Interface edits in a minibinder against YodB

The starting design is an 86-residue helical minibinder that rests its second and third helices against YodB, an HTH-type transcriptional regulator from Actinomycetes. All complexes described here are modeled, and the binding outcomes are predicted from them rather than measured.

Target sequence: MNAHSGSSCDRNNVYAAMCPCREMLDLLANKWSALILGALEEGPLRFGELKRKLEGVSPKVLSQTLKRLEEQDLLTRTVYAEVPARVDYELTDLGYGASVPLKGLRDWVEENVG

Starting binder sequence: SSKLERLFRRILKIKRKYLRKLRKTKDIDAAVAYRREGLRKAFKVFQEIFEESRRIGDYRYERLARREFREFRETSKEIVLEIAAQ

Backbone model:
Amino acid sequence: MNAHSGSSCDRNNVYAAMCPCREMLDLLANKWSALILGALEEGPLRFGELKRKLEGVSPKVLSQTLKRLEEQDLLTRTVYAEVPARVDYELTDLGYGASVPLKGLRDWVEENVG
Amino acid sequence: SSKLERLFRRILKIKRKYLRKLRKTKDIDAAVAYRREGLRKAFKVFQEIFEESRRIGDYRYERLARREFREFRETSKEIVLEIAAQ
């Protein structure tokens, strides 16, 4: 729709309604997404470790948010072959890239809410 | 010489240290813990590189550190997966 002029877009534009970057922005604006990415900066964590660190999150919301983040390649799920099987979540390169600006947002909120 | 060069050398040292620990470890729980500790330490140095790069407007070391961090993450994961599979 927005691109019917026949020109290709040379870059993403968050103010364009049809830009795929809007979906990424929408995901990252989610409270639990931001907290999950921050928690995983310290390295891989299991589901239970994430749930304990993210006080107040339900297992259902955590699972749904992890799936969305994985779908966007911000984290990956690793299954280790042991007994019982160990499953870890960890940031991808893209996830570490996103976590840096989100730390600024978390720091600002911590400093300015009182 | 520069602060960025010192920080980059620290990432290289962390990578070497923790890969060596991982290659000597056969216990999966210890391997996961060593990898987590190494990633945590490397990321903290990467954050310092990120901040200093913005301060002086020189992004070369950020690109190099990002590559080294990715390689460390991938290589250490492969080692841990091998330990888990025996």
């Amino acid at each position: 729709m927005n691109a019917h002029s026949g020109s290709s877009c040379d870059r993403n534009n968050v103010y364009a309604a049809m830009c795929p970057c809007r979906e990424m922005l929408d995901l990252l604006a989610n409270k639990w997404s931001a907290l999950i990415l921050g928690a995983l900066e310290e390295g891989p964590l299991r589901f239970g470790e994430l749930k304990r660190k993210l006080e107040g999150v339900s297992p259902k919301v955590l699972s749904q948010t992890l799936k969305r983040l994985e779908e966007q390649d911000l984290l990956t799920r690793t299954v280790y072959a042991e007994v019982p099987a160990r499953v870890d979540y960890e940031l991808t390169d893209l996830g570490y890239g996103a976590s840096v600006p989100l730390k600024g947002l978390r720091d600002w909120v911590e400093e300015n809410v009182g | 010489s520069s602060k960025l060069e010192r920080l980059f050398r620290r990432i290289l040292k962390i990578k070497r240290k923790y890969l060596r620990k991982l290659r000597k470890t056969k216990d999966i729980d210890a391997a996961v813990a060593y990898r987590r500790e190494g990633l945590r330490k490397a990321f903290k140095v990467f954050q310092e590189i990120f901040e200093e790069s913005r301060r002086i407007g020189d992004y070369r070391y950020e690109r190099l550190a990002r590559r080294e961090f990715r390689e460390f993450r991938e290589t250490s994961k492969e080692i841990v997966l091998e330990i888990a599979a025996q």

Binder helix 2 runs from the target's Glu82 and Arg86, past the loop bearing Pro44, to Val100 and Lys103. Binder helix 3 lies across the target's helical residues Asp93 and Tyr96 and its strand residues Thr78, Tyr80 and Glu90.

1. R40N+L81D alters binder Arg40 in helix 2, which lies against target Glu42, and binder Leu81 in helix 3, which rests on target Tyr80. Predicted binding is weaker, and the starting design remains the running best. The variant cannot be placed reliably on the target. A carboxylate may suit the tyrosine ring poorly, although either edit could be responsible.

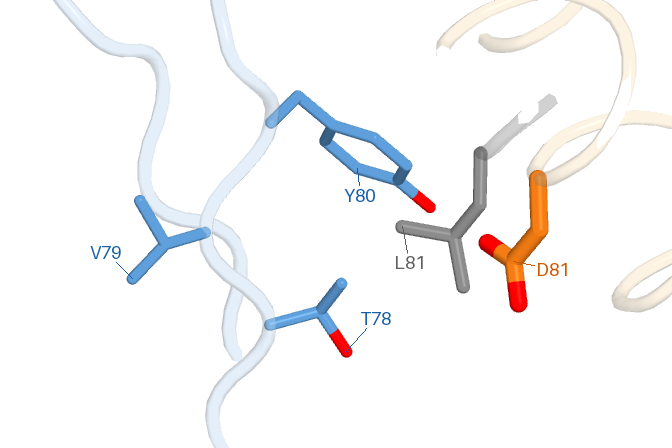
L81D is shown with the old side chain in gray, the new one in orange, and target Thr78, Val79 and Tyr80 in blue. These views use one predicted model apiece and draw its polar contacts as dashes; the text goes by what most predictions agree on, which may be fewer bonds.

2. In I28Y+R73N, the binder gives up Ile28, a helix 2 neighbor of target Glu82, and Arg73, which reaches from helix 3 to target Thr92 and Tyr96. Predicted binding is far weaker. No dependable arrangement emerges, but asparagine plausibly lacks the reach and charge that suit arginine to this acidic surface.

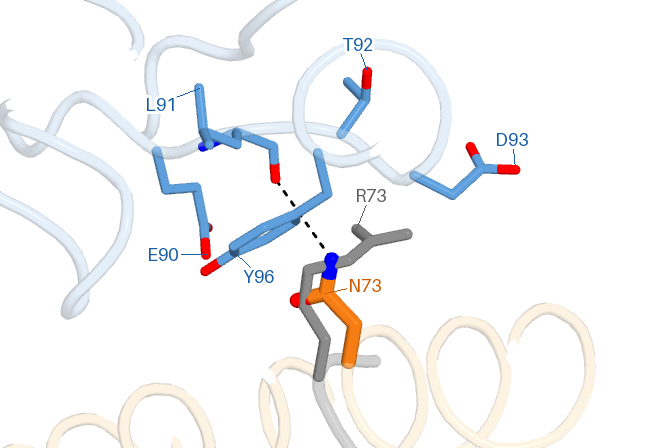
R73N is shown near target Thr92, Asp93 and Tyr96.

3. R35V+F50W replaces two helix 2 residues: Arg35, salt-bridged to target Glu90, and Phe50, in contact with target Val100. The result is much weaker predicted binding, with the binder's position uncertain. Valine cannot form the bridge, and tryptophan may be too bulky; their effects cannot be separated.

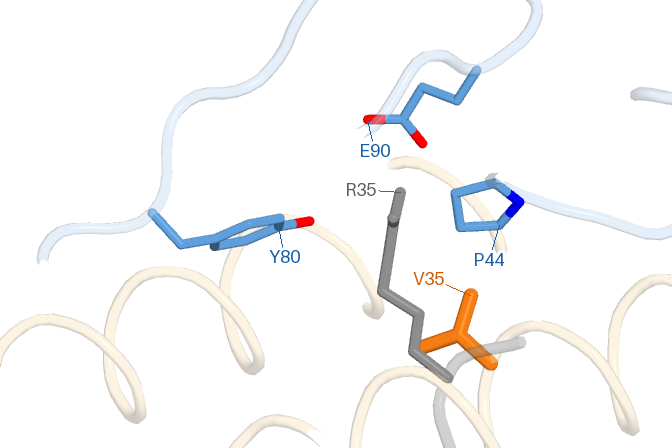
R35V appears with target Pro44, Tyr80 and Glu90.

4. R35K+R40Q changes the binder arginines that pair with target Glu90 and touch target Glu42, respectively. Predicted binding is far weaker, and the complex is too uncertain to yield contacts. Since lysine keeps the charge, position 35 may need arginine's length and forked tip, though losing the charge at position 40 could also matter.

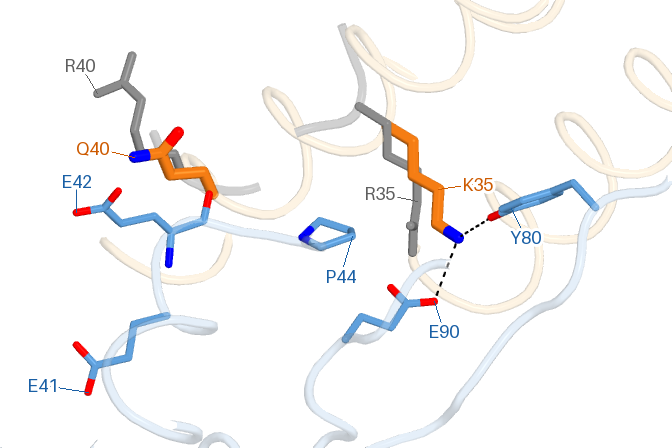
R35K+R40Q is shown with target Glu41, Glu42 and Glu90.

5. I28N+V80I edits binder Ile28, beside target Glu82, and binder Val80, which meets target Tyr80 from helix 3. This design has much weaker predicted binding and no trustworthy placement. Asparagine may destabilize the start of helix 2, or the larger isoleucine may crowd the tyrosine.

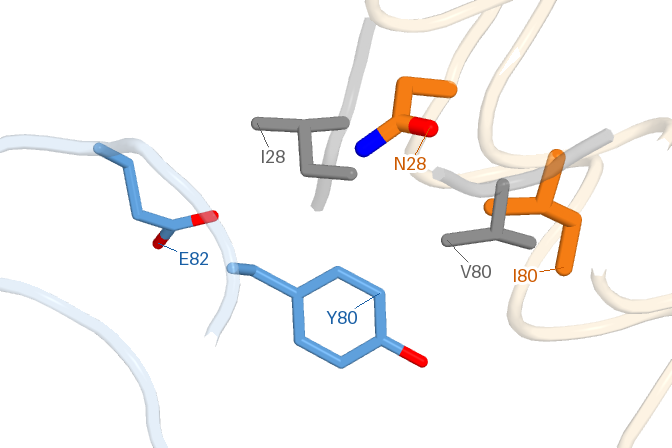
I28N+V80I appears beside target Tyr80 and Glu82.

6. F69M+A84I changes two helix 3 residues, Phe69 against target Tyr96 and Ala84 against target Tyr80. Predicted binding becomes weaker. Both replacements keep their partners, Ile84 also reaches target Glu82, and binder Phe50 and Arg73 gain contacts with target Pro101 and Glu90, respectively. However, binder Lys77 loses its hydrogen bond to target Thr78 and its salt bridge to target Glu90. These losses, or that of the aromatic ring, may outweigh the gains.

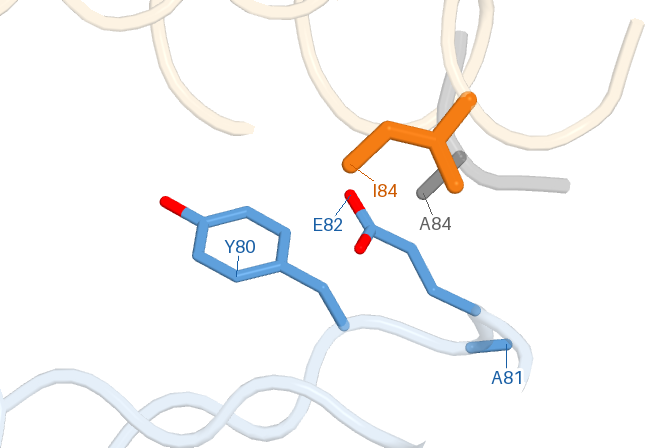
A84I is shown near target Tyr80, Ala81 and Glu82.

7. V32E+R70N replaces Val32, which touches target Arg86 from helix 2, and Arg70, which forms a salt bridge from helix 3 to target Asp93. Far weaker predicted binding follows, without a well-defined complex. Glutamate could in principle pair with the target arginine, but both edits make the binder less positive, which probably suits this largely acidic site poorly.

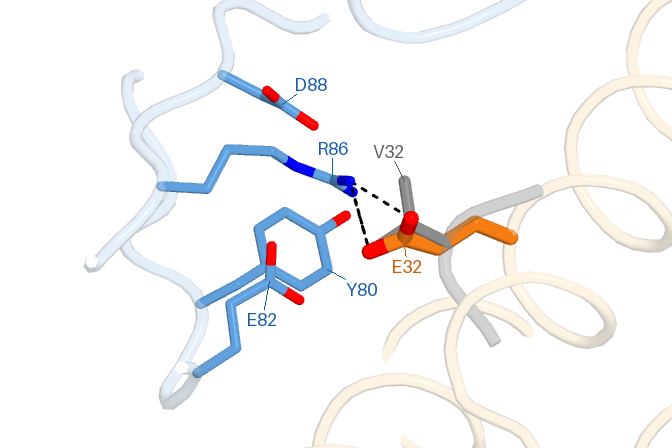
V32E appears among target Glu82, Arg86 and Asp88.

8. V32W+F69V enlarges binder Val32, next to target Arg86, and shrinks binder Phe69, next to target Tyr96. Predicted binding is much weaker than for the starting design, still the running best. The new contacts are unresolved; tryptophan may overfill its space, and valine may fall short of the tyrosine.

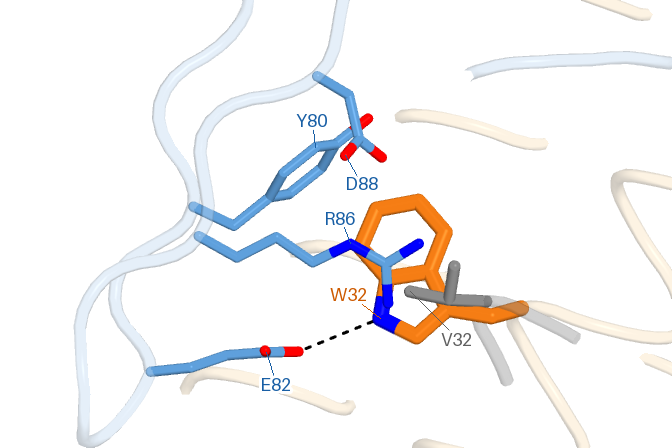
V32W is shown with target Tyr80, Glu82 and Arg86.

9. L39I+R66F changes Leu39 in helix 2, which only grazes target Gly43 and Pro44, and Arg66 in helix 3, which just brushes target Gly97. Predicted binding is stronger, and both edits pass into the new running best. Binder Ile39 settles against target Gly43, while binder Phe66 meets target Asp93 and Tyr96. A closer fit to the loop and aromatic cover for the tyrosine are plausible reasons, but neither edit is tested alone.

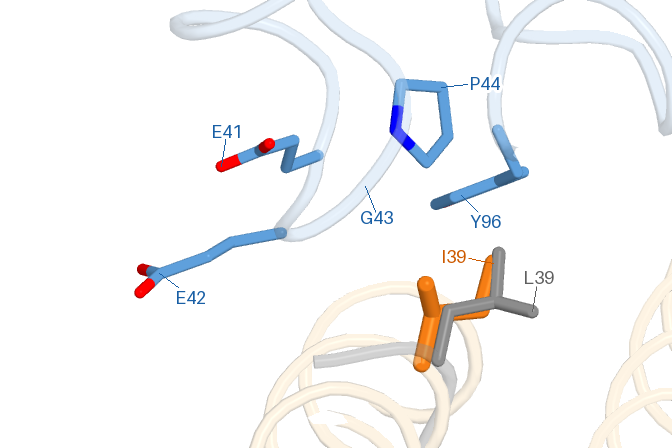
L39I appears near target Gly43, Pro44 and Tyr96.

10. K44R+F69I alters Lys44 in helix 2, in marginal contact with target Glu42, and binder Phe69, which lies against target Tyr96. The design shows weaker predicted binding and is set aside. Binder Arg44 gains a salt bridge to target Glu42, but Ile69 has no consistent target contact. The bridge apparently fails to offset the lost ring, in keeping with the designs carrying methionine or valine there.

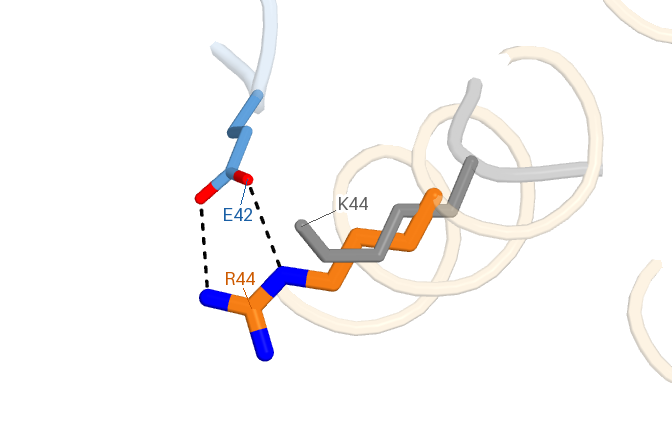
K44R is shown beside target Glu42.

11. F43I+R73E replaces Phe43 in helix 2, which contacts target Glu41 and Tyr96, and binder Arg73, which in the running best touches that tyrosine and forms a salt bridge with target Asp93. Predicted binding is far weaker, leaving no reliable placement. The reversed charge probably repels the aspartate, and removing the ring may add to the cost.

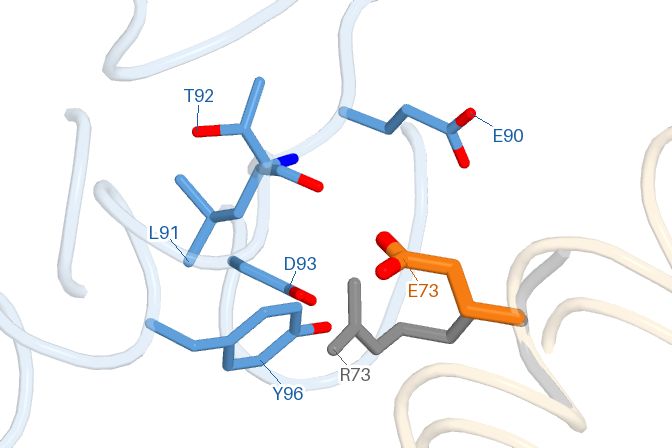
R73E, laid onto the earlier design's pose, is shown with target Glu90, Asp93 and Tyr96.

12. R40K+R73Y exchanges binder Arg40, against target Glu42, and binder Arg73, the partner of target Asp93 and Tyr96. The outcome is much weaker predicted binding and an ill-defined complex. Lysine preserves the charge at position 40, whereas tyrosine cannot keep the salt bridge at position 73, making the latter the likelier cause.

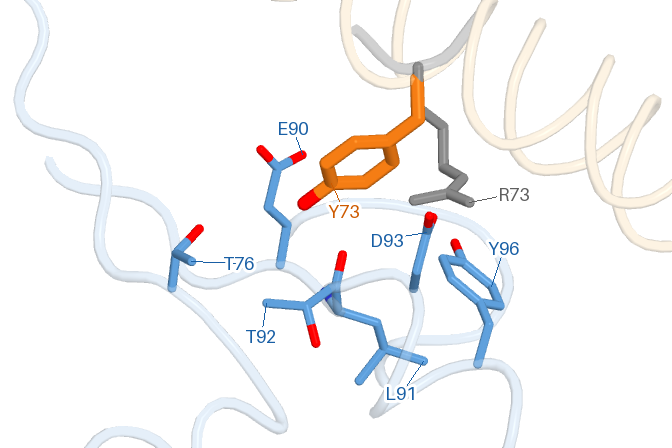
R73Y, laid onto the earlier design's pose, appears with target Thr92, Asp93 and Tyr96.

13. L22I+L81Q edits Leu22 in helix 1, which has no lasting target contact, and binder Leu81, on target Tyr80. Predicted binding is about unchanged, so neither edit is kept. Ile22 stays off the interface and Gln81 still meets the tyrosine, suggesting that a neutral polar side chain is tolerated there. Elsewhere, binder Ile28 reaches target Tyr80, binder Asp29 pairs with target Arg86, and binder Arg36 trades its bridge to target Glu49 for contact with Glu42.

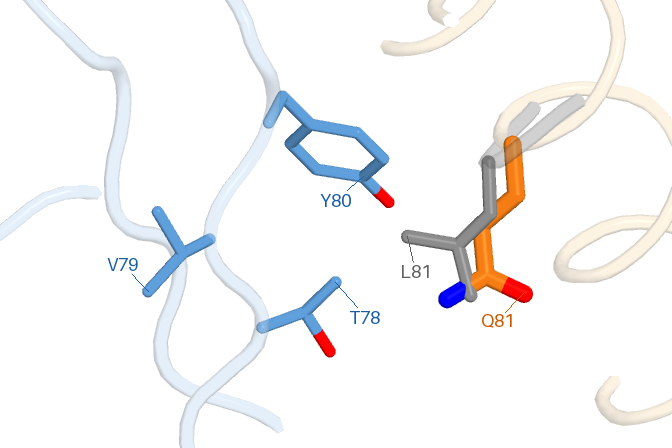
L81Q is shown near target Thr78, Val79 and Tyr80.

14. I39R+K77S replaces binder Ile39, against target Gly43, and Lys77 in helix 3, which hydrogen-bonds to target Thr78 and pairs with target Glu90. Predicted binding becomes far weaker, and the binder's position is doubtful. Arginine may not fit against the loop, while serine is probably too short to reach the lysine's partners.

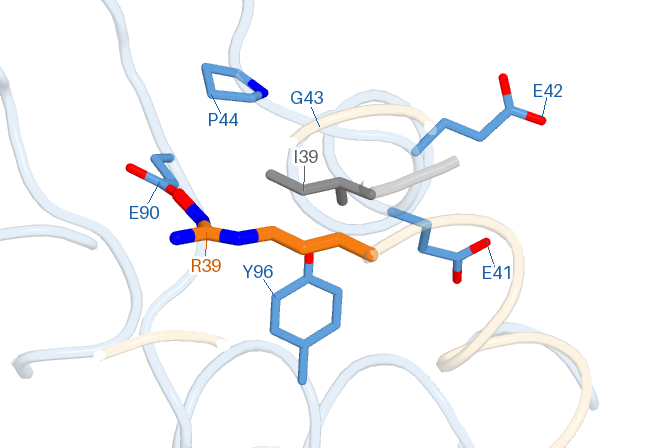
I39R appears with target Glu42, Gly43 and Pro44.

15. V32L+Q47R changes two helix 2 residues, Val32 against target Arg86 and Gln47 against target Lys103. Stronger predicted binding makes this the running best. Binder Leu32 touches both target Tyr80 and Arg86, and binder Arg47 forms a salt bridge with target Glu41 while staying beside the like-charged Lys103. Binder Arg36 gains target Gly43 but loses its bridge to Glu49, and binder Ala84 leaves target Tyr80. The added nonpolar reach, the new bridge, or both may explain the improvement.

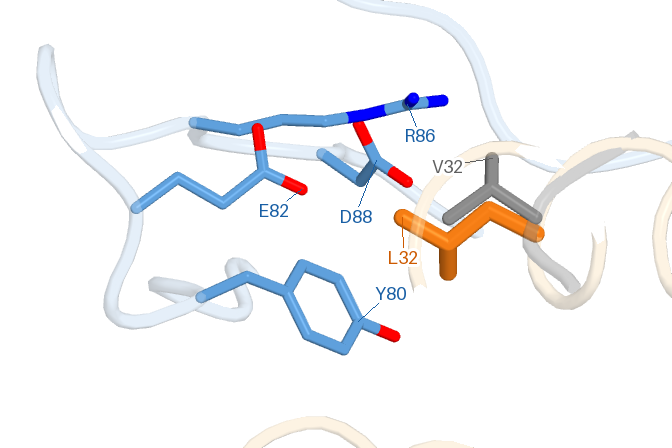
V32L is shown among target Tyr80, Glu82 and Arg86.

16. R40K+E68Q alters binder Arg40, against target Glu42, and Glu68 in helix 3, which has no regular target partner. Predicted binding is essentially the same, and the running best stands. Lys40 keeps the contact, and Gln68 gains none. This tolerance of lysine, although on a slightly different background, points to R73Y as the main liability in design 12.

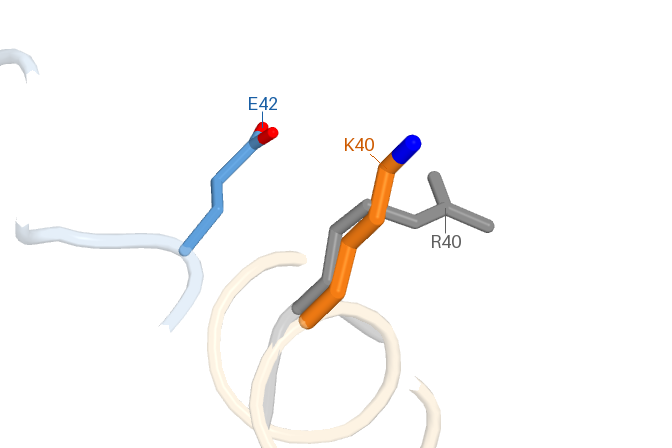
R40K appears beside target Glu42.

The best design overall is design 15, carrying V32L+L39I+Q47R+R66F. Its predicted binding is far stronger than that of the starting design, and its interface is modeled with confidence.

Final binder sequence: SSKLERLFRRILKIKRKYLRKLRKTKDIDAALAYRREGIRKAFKVFREIFEESRRIGDYRYERLAFREFREFRETSKEIVLEIAAQ

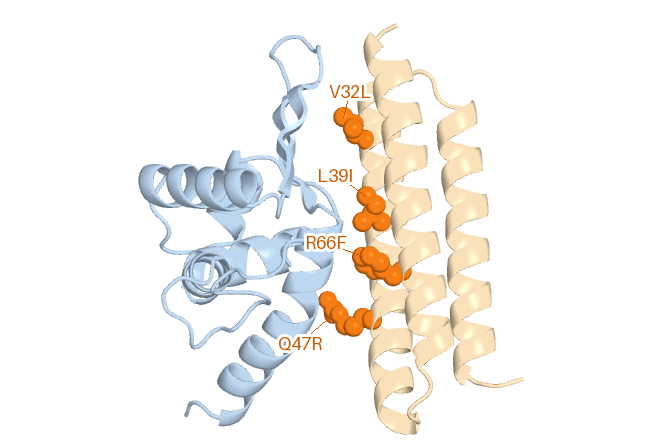
The whole final complex shows the target in pale blue, the binder in pale orange, and the side chains changed by V32L+L39I+Q47R+R66F as orange spheres.

The predictions favor a binder that meets YodB's acidic residues with long, positive side chains and covers its tyrosines with nonpolar ones. Binder Arg35 pairs with target Glu90, binder Arg47 with target Glu41, and binder Arg70 and Arg73 with target Asp93. Binder Arg36 and Lys77 supply hydrogen bonds to the target's Pro44 backbone and Thr78, respectively. Phenylalanines at binder positions 43, 66 and 69 gather around target Tyr96, and another at 50 covers target Val100. Binder Leu32, Val80 and Leu81 meet target Tyr80, while binder Ile39 fits against target Gly43 and Pro44. Lysine appears acceptable at binder position 40, as does glutamine at 81.

The predictions disfavor designs that replace binder Arg35, Arg70, Arg73 or Lys77, remove the rings at 43 or 69, introduce acids at 32, 73 or 81, or put very large side chains at 32, 39 or 50. Both designs that replace binder Ile28 also fare poorly. Because the edits come in pairs, each preference for a single position remains an inference.